Single edits to a minibinder against adenylate kinase

The starting design was a 69-residue, three-helix minibinder that lay against adenylate kinase from Rhodobacterales mainly by its second helix. All structures and binding changes described here were computed by structure prediction, not measured.

Target sequence: MKQQIVALVGISGVGKTTFARQLAEDLPIQHLTAGTLIKMGSAIKSSDRDRLRLADIDENQQFLIEGFHQSRDLNKRYIIMDGHVVIHGPLGLEELSADIFEALNIDGMVHLSADPTRILEHRISDDKRDRPILSKQEIFEHQSRSIAVAKTMCRSLNVPLIEATNMDVKPVSSFILGLQ

Starting binder sequence: SYHAAFLDLIQELADAADEEDDEEVREILDAAISLWASYVVAVRNGAPPSVLDDLFRRLERLRERYRRR

The binder's second helix ran from the target's Ser12 loop, past His84 and Ile87, to a largely hydrophobic patch around Ile38, Leu64 and Ile100. Its first helix lay along the target's Ile38, Lys39 and Ser42, and its third reached the backbone of His88. Each edit was made on the best design so far, called the reference, which was initially the starting design.

1. Asparagine went in place of the binder's Glu27, which had hydrogen-bonded to the target's Ser12 and packed against His84 and Ile87. In terms of predicted binding, this was neither a gain nor a loss, and the reference stood. Asn27 held no steady contact, but the binder shifted: its Asp30 traded a hydrogen bond to the target's His84 for one to Ser12, and its Asp21 paired with the target's Arg21. These new contacts may have offset the losses.

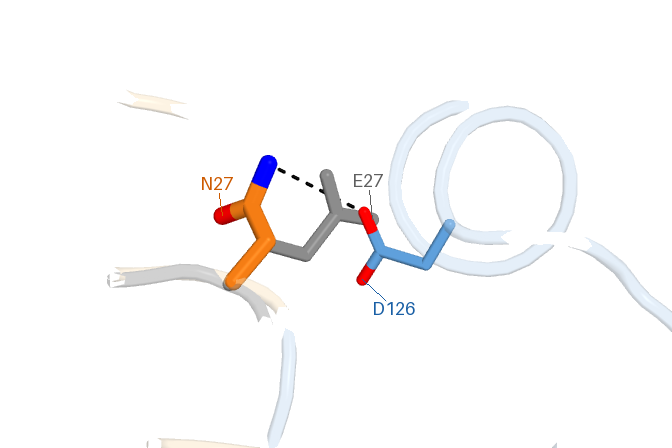
Asparagine (new, orange) in place of Glu27 (old, gray) near the target's Asp126 (blue), with the old binder laid onto the new pose. Dashes in these pictures mark polar contacts in a single prediction; the discussion ignores those that don't recur across predictions.

2. Tryptophan replaced the binder's Ala14, which had rested against the target's Lys39. The tryptophan form was predicted to perform on a par with the reference and was not kept. The large ring touched both Lys39 and Ser42, while the binder's Asp15 lost its salt bridge to Lys39. There appeared to be room for bulk here, but one contact came at the cost of another.

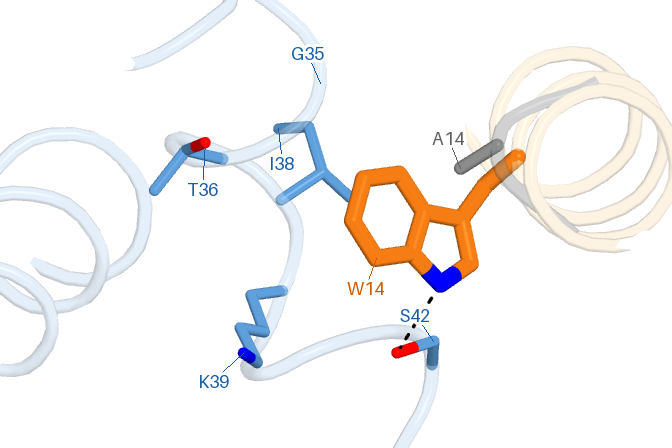
Tryptophan in place of Ala14, with the target's Ile38, Lys39 and Ser42.

3. Tyrosine took the place of the binder's Ser34, which had packed against the target's Leu96 and hydrogen-bonded to the backbone of Ser97. After this edit, the predicted affinity was lower, and serine stayed. The model could not place the binder with confidence. A plausible reading is that an aromatic ring was too large for a spot where a small hydroxyl had approached the target's backbone.

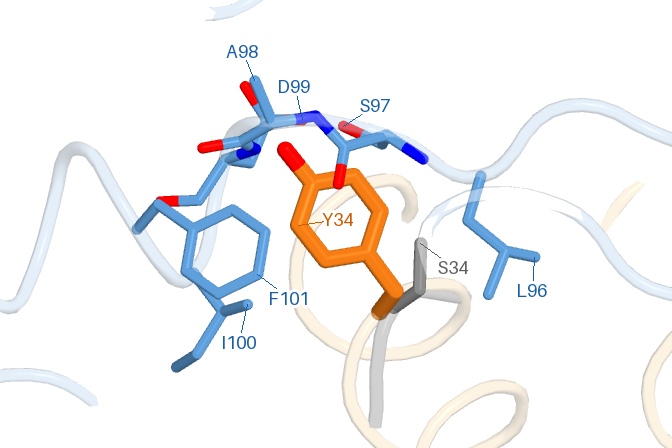
Tyrosine in place of Ser34, laid onto the earlier pose, with the target's Leu96, Ser97 and Ile100.

4. Serine went in place of the binder's Glu23, which had touched the target's Ser12 and hydrogen-bonded to the backbone of Gly13. With serine included, the binder was expected to track the reference closely, and the edit was set aside. Ser23 found no lasting partner. The pose moved, bringing the binder's Arg26 against the target's Thr17 and its Asp21 into a salt bridge with Arg21, so the glutamate's contacts seemed replaceable.

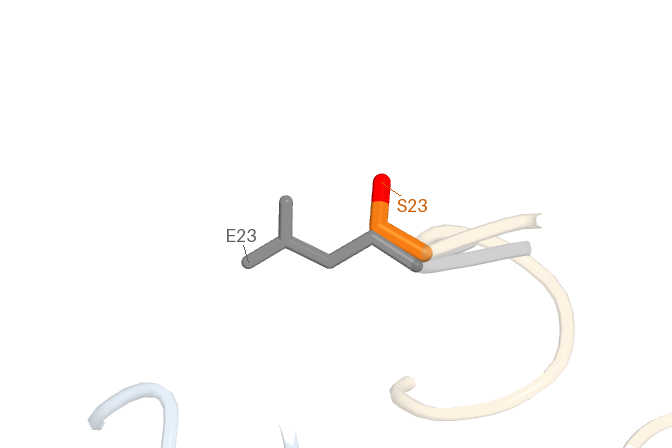
Serine in place of Glu23, with the old binder laid onto the new pose and no target residue near enough to draw.

5. Asparagine replaced the binder's Ala31, which had packed against the target's Ile87. The computed verdict on this variant was inconsequential, leaving the reference unchanged. Asn31 only grazed the target's Ser12 in a shifted pose, where the binder's Asp21 again paired with Arg21. The binder seemed to accommodate the larger polar group by moving.

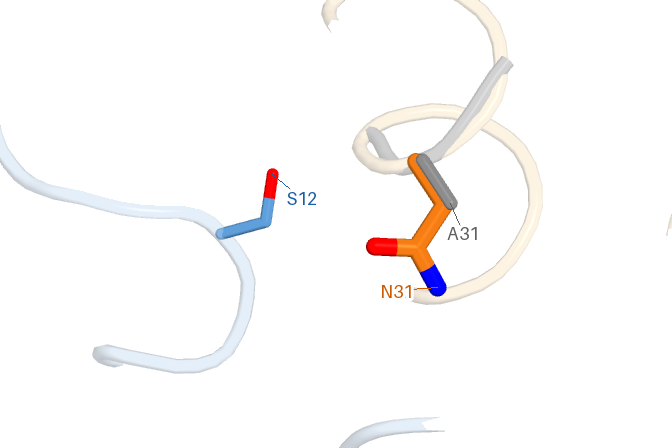
Asparagine in place of Ala31 near the target's Ser12, with the old binder laid onto the new pose.

6. Arginine was put in place of the binder's Ile33, which had sat against the target's Ile38 and Ile100. Following this edit, the binder was predicted to hold the target much less tightly, and isoleucine was retained. No reliable pose emerged. A long, charged side chain between two isoleucines would probably give up water without finding a partner, as well as spoiling the hydrophobic fit.

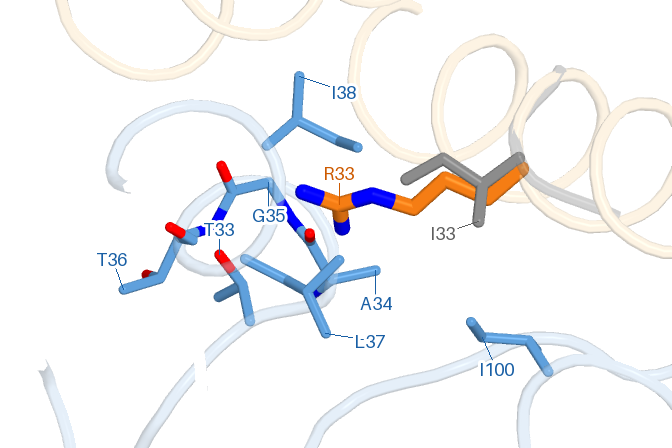
Arginine in place of Ile33, laid onto the earlier pose, with the target's Ala34, Ile38 and Ile100.

7. Valine replaced the binder's Ser38, which had hydrogen-bonded to the target's Ser97. For modelled binding, this was a step backward, and it was dropped. The binder's placement became uncertain. Valine has no hydroxyl to make that bond, and its branched, nonpolar side chain was probably a poor neighbour for the target's Ser97 and Asp99.

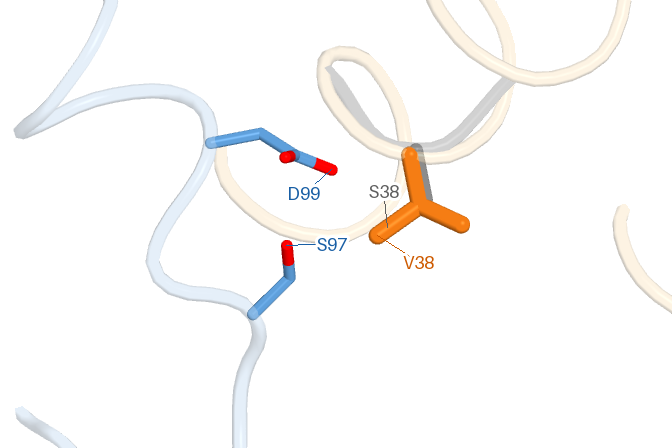
Valine in place of Ser38, laid onto the earlier pose, with the target's Ser97 and Asp99.

8. Leucine went in place of the binder's Asp18, which had formed a salt bridge with the target's Lys39. The leucine form was predicted to perform about as well as the reference and was not carried forward. Leu18 packed against Gly35 and Lys39, and the binder's Asp22 gained a salt bridge to the target's Arg131. Together these may have made up for the lost charge pair.

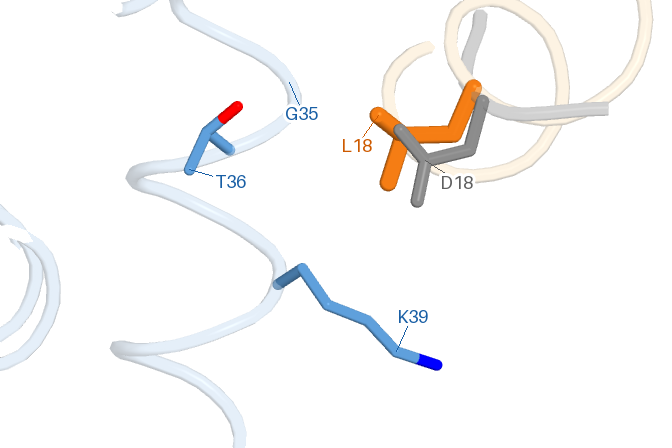
Leucine in place of Asp18, with the target's Gly35, Thr36 and Lys39.

9. Valine took the place of the binder's Ile10, which had packed against the target's Ile38. After this edit, the predicted affinity was higher, and the design became the reference. Val10 still touched Ile38. Elsewhere, the binder's His3 gained a hydrogen bond to the target's Asn60, its Glu24 packed against Arg131, and its Leu29 met Ala34. Removing one carbon may have let the helices settle better, although similar contacts had appeared in designs with no predicted gain.

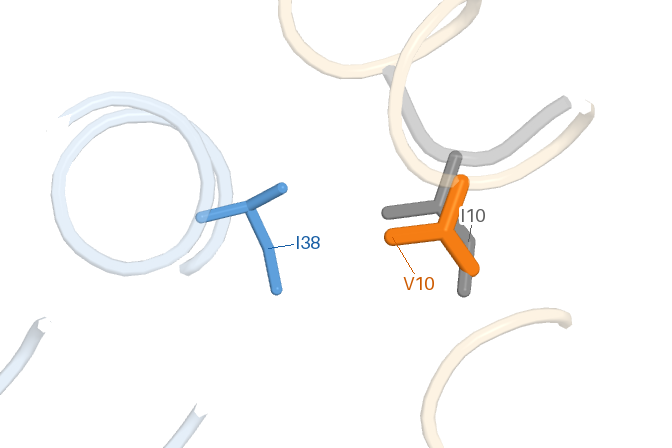
Valine in place of Ile10, with the target's Ile38.

10. On the Val10 reference, arginine replaced the binder's His3, which had touched the target's Ile57 and hydrogen-bonded to Asn60. With arginine included, the binder was expected to outbind the reference by a wide margin, and this design became the new reference. Arg3 packed against the target's Glu59. Further along, the binder's Ala17 met Gly35 and Lys39 and its Glu20 hydrogen-bonded to Thr33, while its Gln11 and Ala14 lost contacts with Arg49 and Ile38. A long, positive side chain probably suited the acidic Glu59, though no salt bridge was seen.

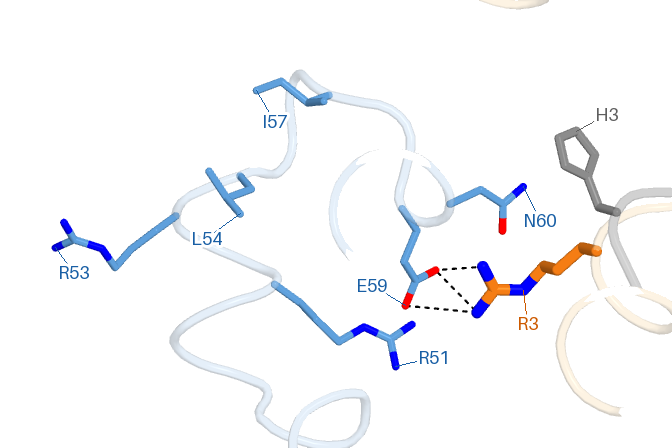
Arginine in place of His3, with the target's Ile57, Glu59 and Asn60.

11. Glutamine went in place of the binder's Glu27, which in the Arg3 and Val10 reference hydrogen-bonded to the target's Ser12 and the backbone of His88, and packed against His84 and Ile87. The computed verdict was strongly detrimental, and glutamate stayed. The model found no convincing pose. Glutamine keeps the length but loses the charge, suggesting that this arrangement relied on the carboxylate. Asparagine had been tolerated here, but in the starting design and with a change of pose, so the need for an acid may depend on context.

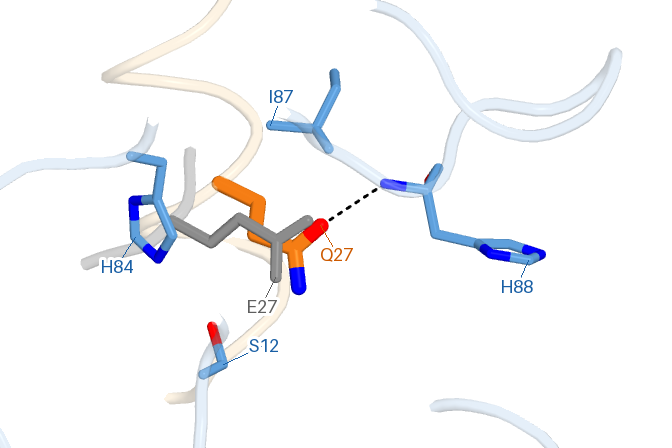
Glutamine in place of Glu27, with the target's Ser12, His84, Ile87 and His88.

12. Valine replaced the binder's Asp30, which had packed against the target's Gly83 and His84 and hydrogen-bonded to both the side chain and backbone of His84. Following this edit, the binder was predicted to bind less tightly, and the reference stood. Val30 kept the packing and also reached Ala34, but made neither hydrogen bond. The added nonpolar contact apparently did not repay their loss.

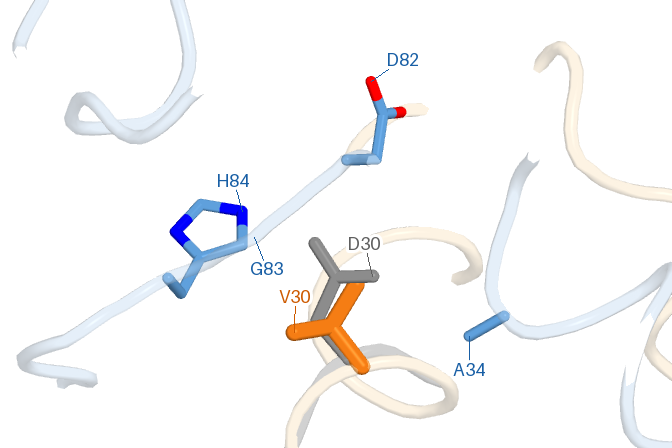
Valine in place of Asp30, with the target's Ala34, Gly83 and His84.

13. Glutamate was put in place of the binder's Arg3, which had lain against the target's Glu59. In terms of predicted binding, this was a large step backward, and arginine was retained. The binder could not be placed reliably. Reversing the charge near the target's Asp58 and Glu59 probably turned attraction into repulsion.

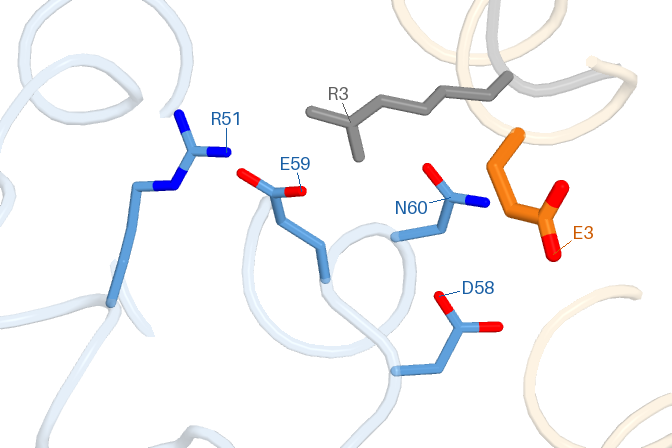
Glutamate in place of Arg3, laid onto the earlier pose, with the target's Asp58, Glu59 and Asn60.

14. Threonine replaced the binder's Ala37, which had packed against the target's Asp99 and Ile100. The threonine form was predicted to perform far worse than the reference and was discarded. Thr37 touched Asp99 but no longer Ile100, and the binder's Ala17 and Glu20 lost the contacts gained in design 10. Even a modest branch may have been too much here, disturbing how the binder sat well beyond the edit.

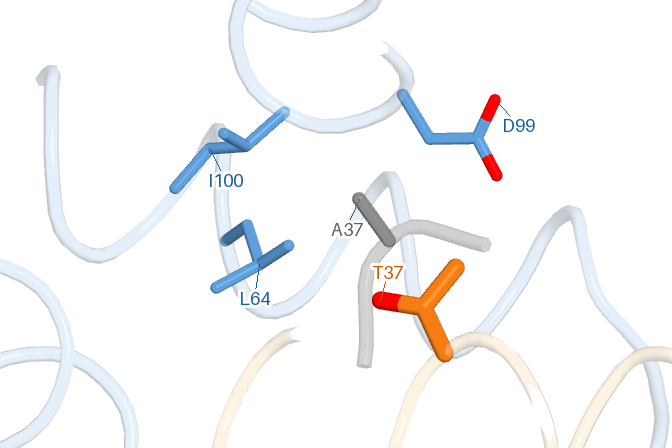
Threonine in place of Ala37, with the target's Leu64, Asp99 and Ile100.

15. Phenylalanine went in place of the binder's Val41, which had rested on the target's Asp99. After this edit, the predicted affinity was much lower, and valine stayed. Phe41 still touched Asp99, but the pose shifted and the binder's Ile33 lost the target's Leu64. The ring gained no new partner and may have levered the helix out of its hydrophobic seat.

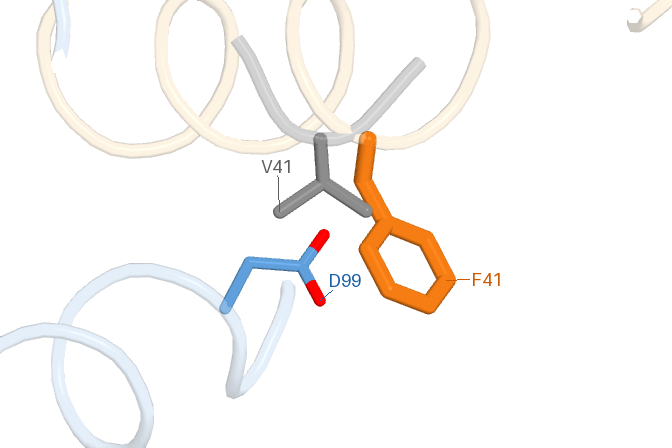
Phenylalanine in place of Val41, with the target's Asp99.

16. Asparagine took the place of the binder's Arg3, the residue packed against the target's Glu59. With asparagine included, the binder was expected to fall far short of the reference, and the edit was not kept. Asn3 only brushed the target's Arg53, Ile57 and Asn60, and a new salt bridge from the binder's Arg44 to Asp58 did not compensate. Taken with histidine and glutamate, this suggested that the position benefited from reach and positive charge, and that merely avoiding an acid was not enough.

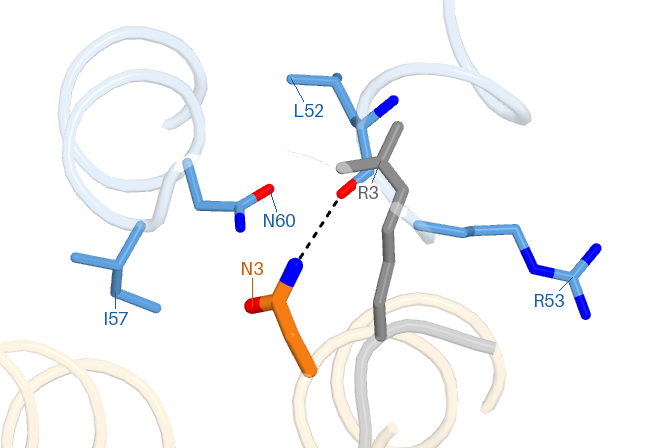
Asparagine in place of Arg3, with the old binder laid onto the new pose and the target's Arg53, Ile57 and Asn60.

The best design overall was design 10, carrying valine in place of Ile10 and arginine in place of His3. Its predicted binding was far better than that of the starting design, and its interface was modelled with confidence.

Final binder sequence: SYRAAFLDLVQELADAADEEDDEEVREILDAAISLWASYVVAVRNGAPPSVLDDLFRRLERLRERYRRR

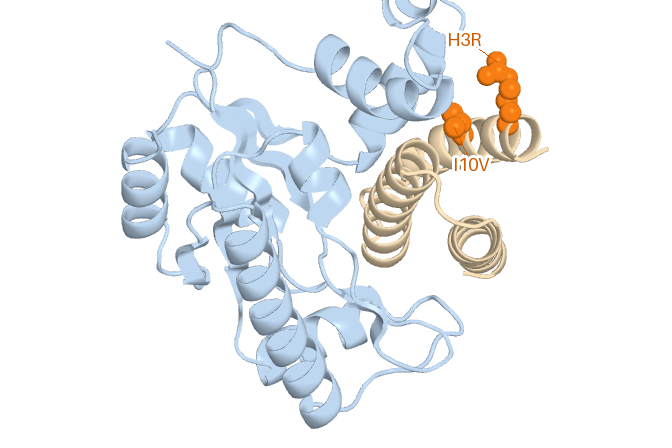
The final complex, with the target pale blue, the binder pale orange, and the changed side chains Arg3 and Val10 as orange spheres.

For this target, the predictions favored a closely fitted second helix. The binder's Ile33 supplied a hydrophobic side chain to the target's Ala34, Ile38, Leu64 and Ile100. Around it, compact residues were preferred: serine at 34 by the target's Leu96, alanine at 37 by Ile100, serine at 38 hydrogen-bonding to Ser97 and Asp99, and valine at 41 on Asp99. Toward the helix's other end, the final pose favored acids at binder positions 27 and 30, hydrogen-bonding to the target's Ser12, His84 and His88.

On the binder's first helix, the predictions favored arginine at 3 beside the target's Glu59, and valine over isoleucine at 10, where it finally packed against Phe63. Positions 14, 18, 23 and 31 each tolerated the one edit tried in the starting design, without gain. The models argued against a charge at 33, added bulk at 34, 37 or 41, nonpolar replacements at 30 or 38, an amide at 27 in the final pose, and an acidic or short neutral residue at 3.